# Editing a helical minibinder against a DinB-like protein

A surface that mixes hydrophobic and charged groups poses a problem of balance, because covering nonpolar side chains can also strip water from the charges beside them. The target here, a DinB-like domain-containing protein from unclassified Chloroflexota, presented such a surface across its helices and loops. All structures and binding outcomes described below were computed, and none was measured.

Target sequence: MKVNDLIAKSLEESRDYIGEAIKGLTGEELAWKPRPHSNSIAFLLWHVARVEDLWINRVLLAEKDIYETGCWYKKFGTPPGDTGFGYDVDKLTTWRVPGLDLLLAYAAAVREKTLSYLKSVTAGMLDTERDFGWRKGTTGTALSHLVTEVAEHSGQIGYIRGIIKGIAPPPPPPPPKT

Starting minibinder, 73 residues: GRYRRRLRRMARELLDLAADADSDLYHKASQFQEQVEMALGMVSDEEELEEAYRRLLERYRRLKREIEARAAQ

The predicted pose of the binder on its target:
């Protein structure tokens, strides 16, 4: 398995976990907060897509991110630079809850670019210096941060799902083959 | 602390200054806001935050001069 395949697989597993966690949730459940100042599943869906967009496009490709170039910020009703990183209580309270279709469409546009970029990533590139803006890092450390943050937020989404719906019963066993 | 407040103010100021500028300068101000937000979310150690602040202050000063120079045209 090549390094780019490992990274793509890691992101796919987290995306699949998120997909299962949000099945059957209503708009009210997606917007629900465990506490008044907590993140909702809808917020985490937006934030995790923003995280991927920033690490891939802004940091690794040194390009404008998809949120900006595709004018997604207008559809979400945020400034183009809003990411959800370090949102205080006032920002969390005023953040407008988007519909699921918009959240998924943005995430899909970002992931398409991510997978295209990852086809070019090799093990030899991992030590290449990259400018994070607020510090320097490498291609490898940027990809490590991306995988880790996506997995972290997928787990947060799954935890909130569990609070709302409980642990889903196991699927019925498949019928015997013979 | 005071670095987090200063960084937020710097980002807001650049967006306000670039609000009537051309789209390229507005996008650069938006990218600065993204960098500030990443620093605020990913840096918890005060010593590391001071280093991030110094790097971002340099970028802020450069971009502010560019916006002001364009406005004087």
């Amino acid at each position: 398995m090549k390094v780019n395949d490992l990274i793509a697989k890691s992101l796919e597993e987290s995306r699949d976990y998120i997909g299962e966690a949000i099945k059957g949730l209503t708009g009210e459940e997606l917007a629900w907060k465990p506490r008044p100042h907590s993140n909702s599943i809808a917020f985490l869906l937006w934030h995790v897509a923003r995280v991927e967009d920033l690490w891939i496009n802004r940091v690794l490709l040194a390009e404008k991110d998809i949120y900006e170039t595709g004018c997604w910020y207008k559809k979400f009703g945020t400034p183009p630079g809003d990411t959800g990183f370090g949102y205080d209580v006032d920002k969390l309270t005023t953040w407008r809850v988007p519909g699921l279709d918009l959240l998924l469409a943005y995430a899909a546009a970002v992931r398409e670019k991510t997978l295209s970029y990852l086809k070019s990533v090799t093990a030899g590139m991992l030590d290449t210096e990259r400018d994070f803006g607020w510090r320097k890092g490498t291609t490898g450390t940027a990809l490590s941060h991306l995988v880790t943050e996506v997995a972290e937020h997928s787990g947060q989404i799954g935890y909130i799902r569990g609070i709302i719906k409980g642990i889903a019963p196991p699927p019925p066993p498949p019928p015997p083959k013979t | 602390g005071r670095y987090r407040r200063r960084l937020r103010r710097m980002a807001r100021e650049l967006l306000d200054l670039a609000a009537d500028a051309d789209s390229d300068l507005y996008h650069k101000a938006s990218q600065f806001q993204e960098q500030v937000e990443m620093a605020l979310g990913m840096v918890s150690d005060e010593e590391e935050l001071e280093e991030a602040y110094r790097r971002l202050l340099e970028r802020y000063r450069r971009l502010k001069r560019e916006i002001e120079a364009r406005a004087a045209q």

The binder initially lay with helix 2 across target L54, W55, F85 and W134, while helix 3 met the target loop spanning D131 to R135. A script chose the edits, and each mutant was compared with the parent sequence, meaning the best design at that point.

## R55V

R55V, in helix 3, was predicted to be harmless but brought no gain, so it was not kept. Arginine had formed a salt bridge with target D131 and rested against target R135, whereas valine touched target W134. Either the bridge contributed little or the new nonpolar contact made up for it.

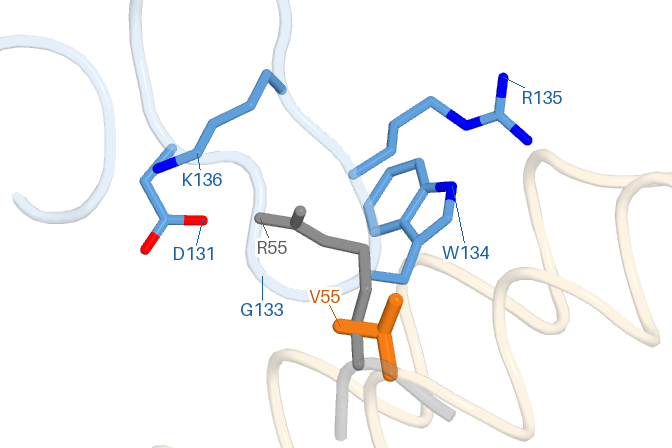
R55V near target D131, W134 and R135, with the old side chain gray, the new one orange and target residues blue. Each close-up shows one of several predicted models, with close polar atoms joined by dashes; only those that persist from model to model count as bonds in the text.

## M38I

The helix 2 mutant M38I scored below the parent sequence and was discarded. Methionine had nestled against target L54, W55 and F85. With isoleucine, the binder could not be placed reliably, leaving no contacts to compare. A shorter, β-branched side chain may have lacked the reach and flexibility this patch required.

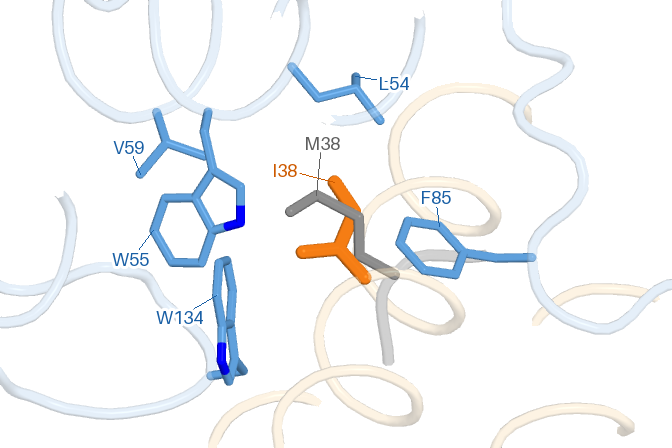
M38I with target L54, W55 and F85.

## E34F

Predicted binding was stronger with E34F, in helix 2, and this mutant became the parent sequence. Glutamate had paired with target R50 and R58, but also lay against hydrophobic L54 and near acidic D65. Phenylalanine contacted target L54, W55 and F85, suggesting that nonpolar burial outweighed the salt bridges. The binder also shifted, moving its E37 away from the like charge of target D82.

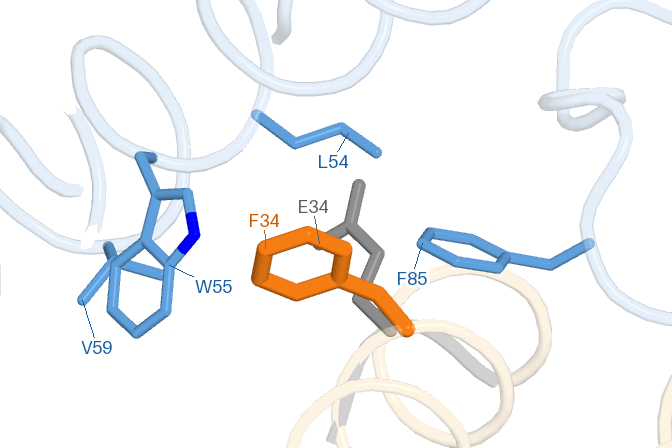
E34F with target L54, W55, V59 and F85, the old binder overlaid on the new pose.

## H27R and G41S

Together, the helix 2 edits H27R and G41S were predicted to be helpful, and both were carried forward. Histidine had hydrogen-bonded to target R58 and E68, while arginine brought a like charge near R58. Serine grazed target H145, where glycine had made no lasting contact. These contacts did not explain the gain, although serine may have steadied the helix.

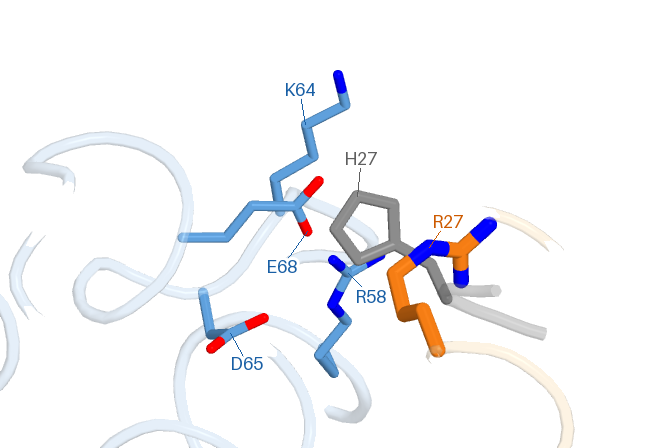
H27R among target R58, K64, D65 and E68.

## S30H and Q33E

The mutant combining S30H and Q33E in helix 2 scored far below the parent sequence and was dropped. Histidine kept serine's contact with target G81, adding a hydrogen bond to its backbone and contact with target D82, but binder Y26 lost its bond to D82. Glutamate still touched target F85 without glutamine's backbone hydrogen bond, perhaps because a carboxylate cannot act as a donor. Either edit could have been responsible.

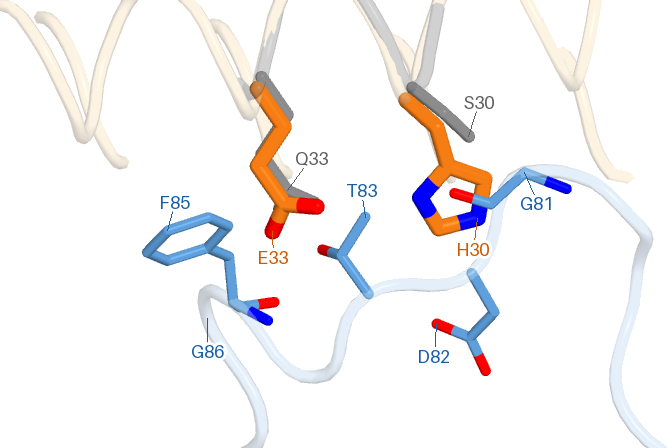
S30H and Q33E beside target G81, D82 and F85.

## Q35M and A39F

With Q35M and A39F, both in helix 2, the design was less likely to bind, by the model, and neither was retained. Methionine preserved glutamine's contact with target G133 and also reached target W134, which phenylalanine touched as alanine had. The contacts showed no clear loss, though the larger side chains may have crowded the tryptophan.

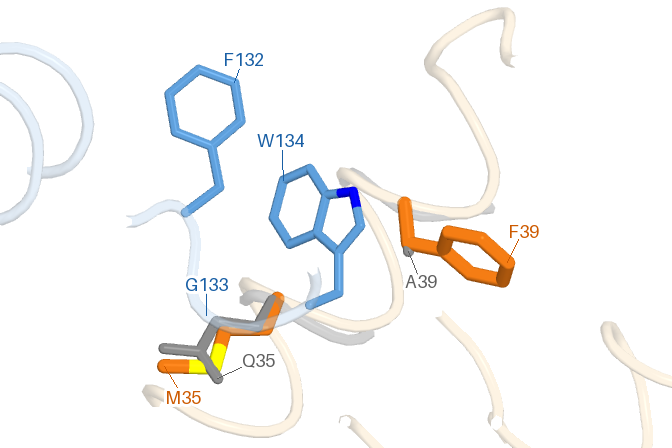
Q35M and A39F beside target F132, G133 and W134.

## Y26F, R27Q, A39M and R59E

Combining Y26F, R27Q and A39M in helix 2 with R59E in helix 3 made predicted binding much weaker, and the parent sequence stood. Phenylalanine stayed against target P79 but lacked the hydroxyl that had bonded to target D82. Glutamine gained a hydrogen bond to target E68, and methionine remained on target W134. Glutamate forfeited arginine's salt bridge to target D131 and its bond to the G133 backbone. The lost polar contacts were plausible causes, but none was isolated.

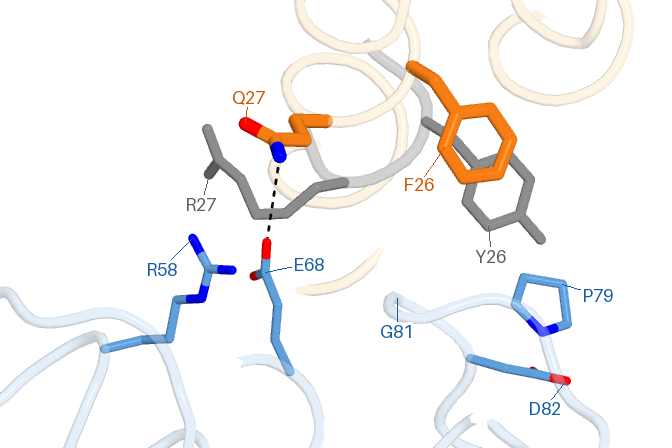
Y26F and R27Q with target R58, E68, P79 and D82.

## Q33A

Q33A was predicted to be harmful and was set aside. Glutamine had lain against target F85 and hydrogen-bonded to its backbone, whereas alanine scarcely reached it. Binder M38 also lost F85, and binder R59 lost its bonds to target D131 and G133, so glutamine probably helped to seat the wider interface.

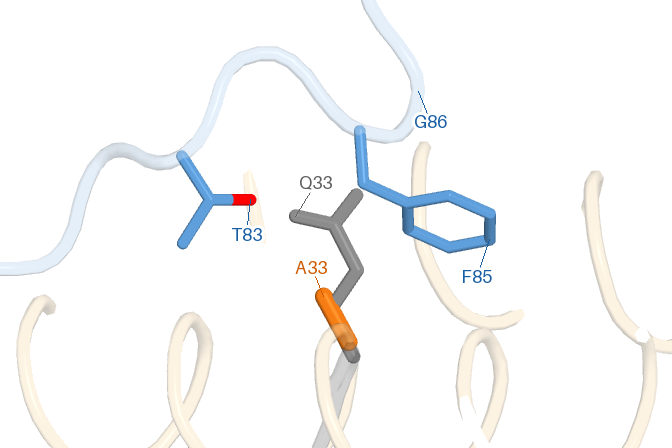
Q33A near target T83, F85 and G86.

## R55E

The charge reversal R55E scored below the parent sequence and was rejected. Here arginine had touched target W134 and R135 and bonded to the W134 backbone; glutamate kept only the packing against W134. Since valine had been tolerated in the starting design, the cost may have come from placing an acid by the loop bearing target D131.

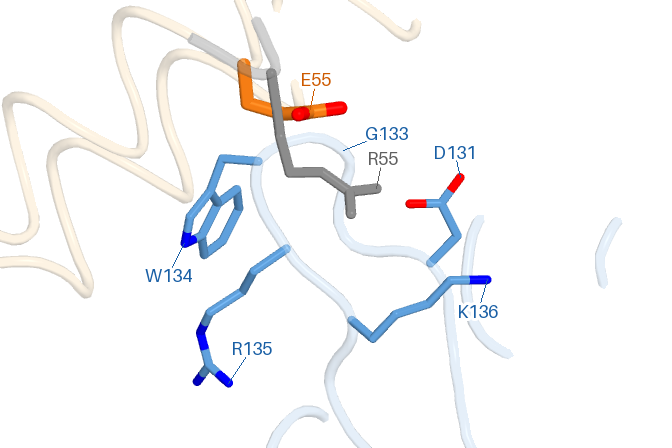
R55E near target D131, W134 and R135.

## R12K and Q35N

Predicted binding was essentially unchanged by R12K in helix 1 and Q35N in helix 2, and the parent sequence stayed. Lysine gave up arginine's faint contact with target G86. Asparagine only brushed target F132, G133 and W134, where glutamine had rested on G133. These conservative edits apparently disturbed little of importance.

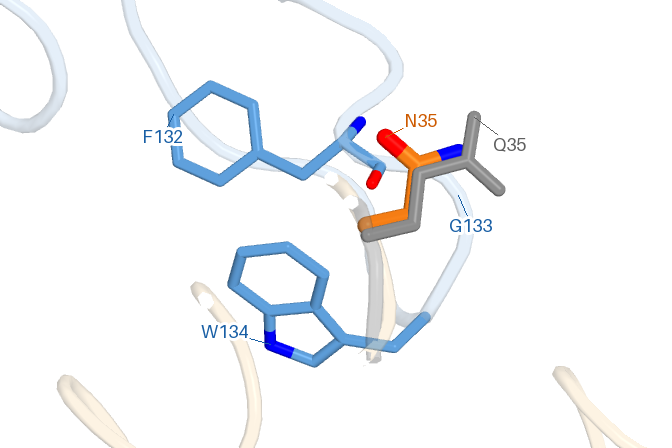
Q35N beside target F132, G133 and W134.

## A39L

A39L weakened predicted binding and was not adopted. Leucine, like alanine, contacted target W134, but binder M38 lost target F85 while binder Y26 gained target G81. In this parent sequence, the added bulk may have nudged helix 2 out of its favored position.

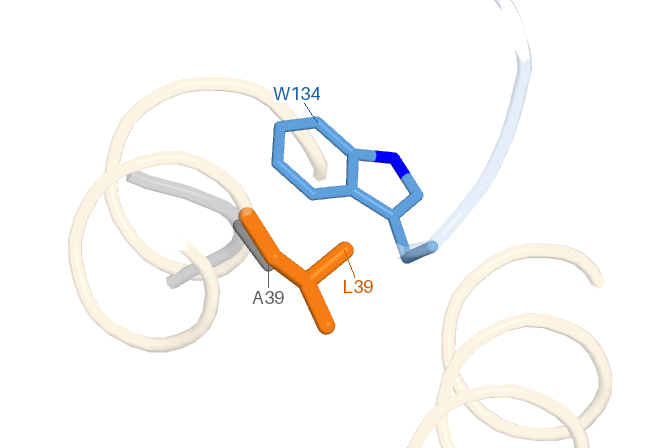
A39L against target W134.

## F34L and A39I

The model rated the mutant carrying F34L and A39I less likely to bind, so it was abandoned. Leucine met target R58 and V59 in place of phenylalanine's partners, L54, W55 and F85, while isoleucine kept alanine's contact with target W134. The binder moved, and its Y26 lost the bond to target D82. Poorer coverage of the aromatic patch was one possible cause, inseparable here from the edit at position 39.

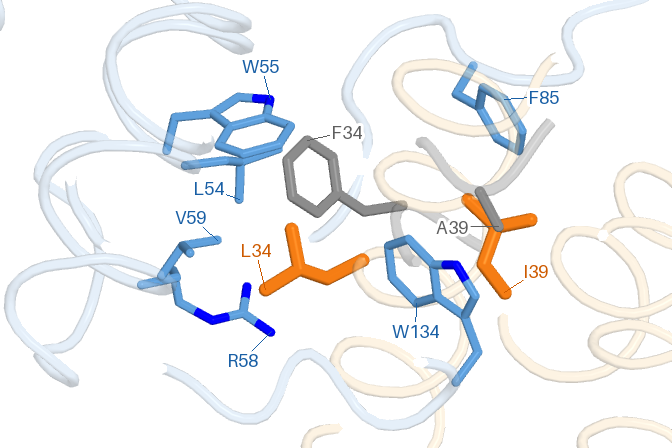
F34L and A39I with target W55, R58, V59, F85 and W134.

## F34M

F34M scored far below the parent sequence, which therefore kept its phenylalanine. Methionine touched target L54 and R58 but left target W55 and F85, and binder Y26 lost target P79 and D82. Hydrophobicity alone seemed insufficient: the broad, rigid ring probably fitted this patch as a flexible chain could not.

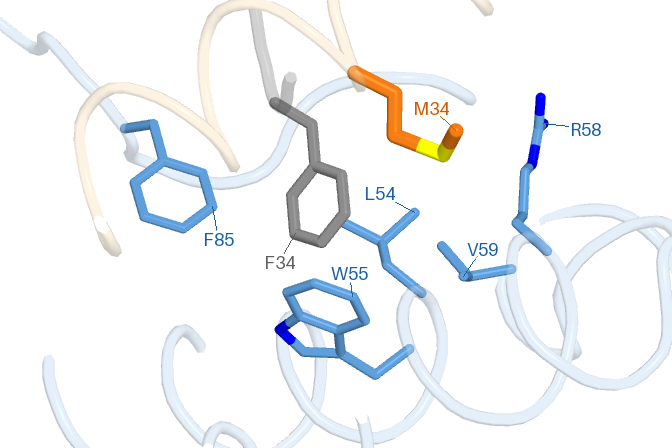
F34M with target L54, W55, R58 and F85.

## Y26G and E37P

The helix 2 pair Y26G and E37P was predicted to be very harmful and was discarded. Glycine removed tyrosine's contacts with target P79 and D82. Proline touched target F85 as glutamate had, but binder F34 lost target W55. Both edits could also have destabilized the helix, since glycine is unusually flexible and proline lacks a backbone amide hydrogen.

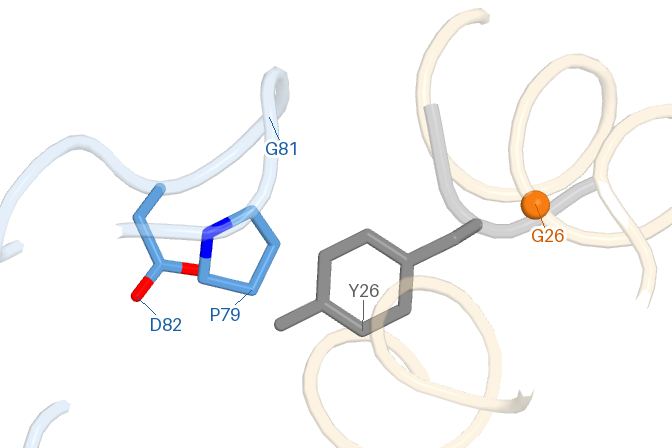
Y26G beside target P79, G81 and D82.

## R27Y

R27Y scored level with the parent sequence and was not taken up. Tyrosine replaced a like-charge approach to target R58 with hydrogen bonds to target R58 and D65, and it lay against target P80 and G81. The richer contacts brought no predicted benefit, perhaps because the new bonds merely replaced bonds to water.

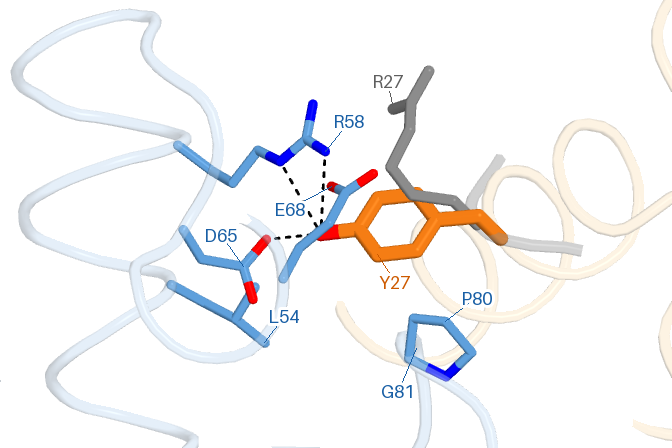
R27Y among target R58, D65, P80 and G81.

## R12Y, S30N, E48G and L56F

A mutant spanning all three helices, with R12Y, S30N, E48G and L56F, was much less likely to bind, by the model, and was dropped. Tyrosine bonded to the backbone of target G86 and Y87, where arginine had only skimmed G86. Asparagine and phenylalanine kept their predecessors' contacts with target G81 and W134, respectively, and glycine lost a marginal one with target R135. Elsewhere, binder F34 lost target W55 and binder Y26 lost its bond to target D82, which may have outweighed the gains.

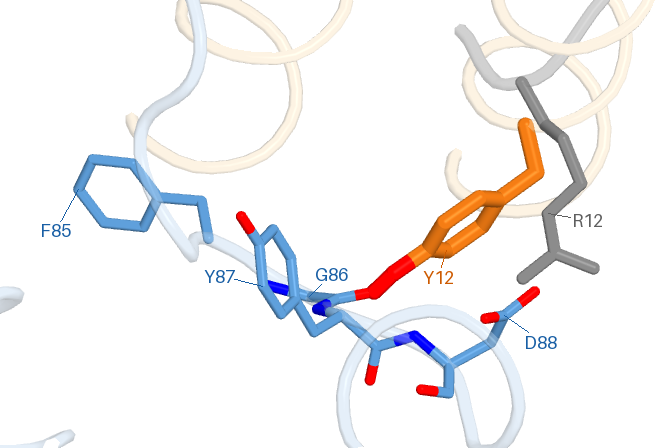
R12Y near target F85, G86 and Y87.

## R8T, A19L, A39L and R59K

The combination of R8T, A19L, A39L and R59K scored above the parent sequence and replaced it. In helix 1, threonine reached target F85 and leucine reached target P79, both from positions without stable contacts before, and binder R12 gained a salt bridge to target D82. Binder L39 stayed on target W134. Lysine preserved arginine's bond to the target G133 backbone but lost the bridge to D131. Because A39L alone had been predicted to be harmful, the other edits presumably offset or accommodated it, possibly by engaging helix 1.

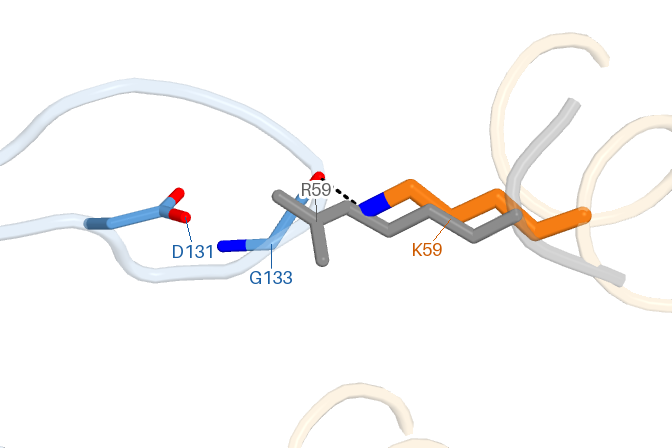
R59K beside target D131 and G133.

## F34E and L39A

Predicted binding was weaker after the reversions F34E and L39A, so neither was kept. Glutamate formed a salt bridge with target R58 and still touched target L54, but surrendered phenylalanine's contacts with target W55 and V59. Alanine, like leucine, touched target W134. The result agreed with a preference for a ring at position 34, although the share due to L39A remained unknown.

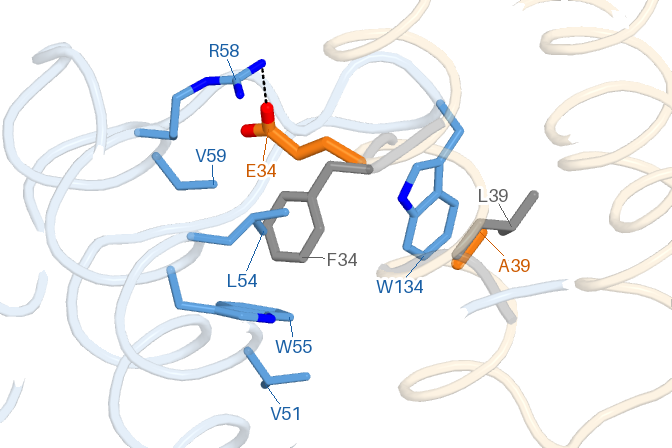
F34E and L39A with target L54, W55, R58, V59 and W134.

## R8T, A19L, H27R, E34F, A39L, G41S and R59K together

The best design carried these seven edits, scored far above the starting design and had a confidently predicted interface.

Final sequence: GRYRRRLTRMARELLDLALDADSDLYRKASQFQFQVEMLLSMVSDEEELEEAYRRLLEKYRRLKREIEARAAQ

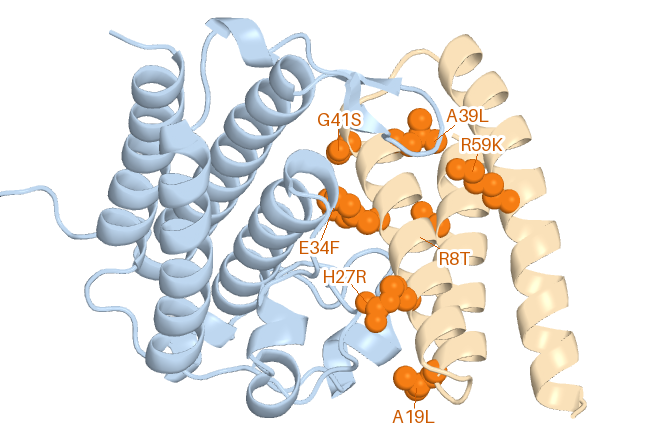
The whole final complex, with the target pale blue, the binder pale orange and side chains that differ from the start as orange spheres.

The predictions favored a hydrophobic center on binder helix 2: phenylalanine at position 34 against target L54, W55 and V59, and flexible methionine at 38 between target W55 and W134. Binder M42, V43 and L56 also surrounded W134, though none was tested alone. Around this center, the favored designs held target loop backbones through binder Y26, Q33, R55 and a basic residue at 59, with the most direct evidence for Q33. Binder T8, R12 and L19 extended the interface onto helix 1, while position 27 accepted either arginine or tyrosine.

The predictions disfavored acidic or aliphatic residues at binder position 34, isoleucine at 38, alanine at 33, an acid at 55, and the paired helix breakers at 26 and 37. A larger side chain at 39 was favored only as leucine, in the mutant that also brought helix 1 against the target.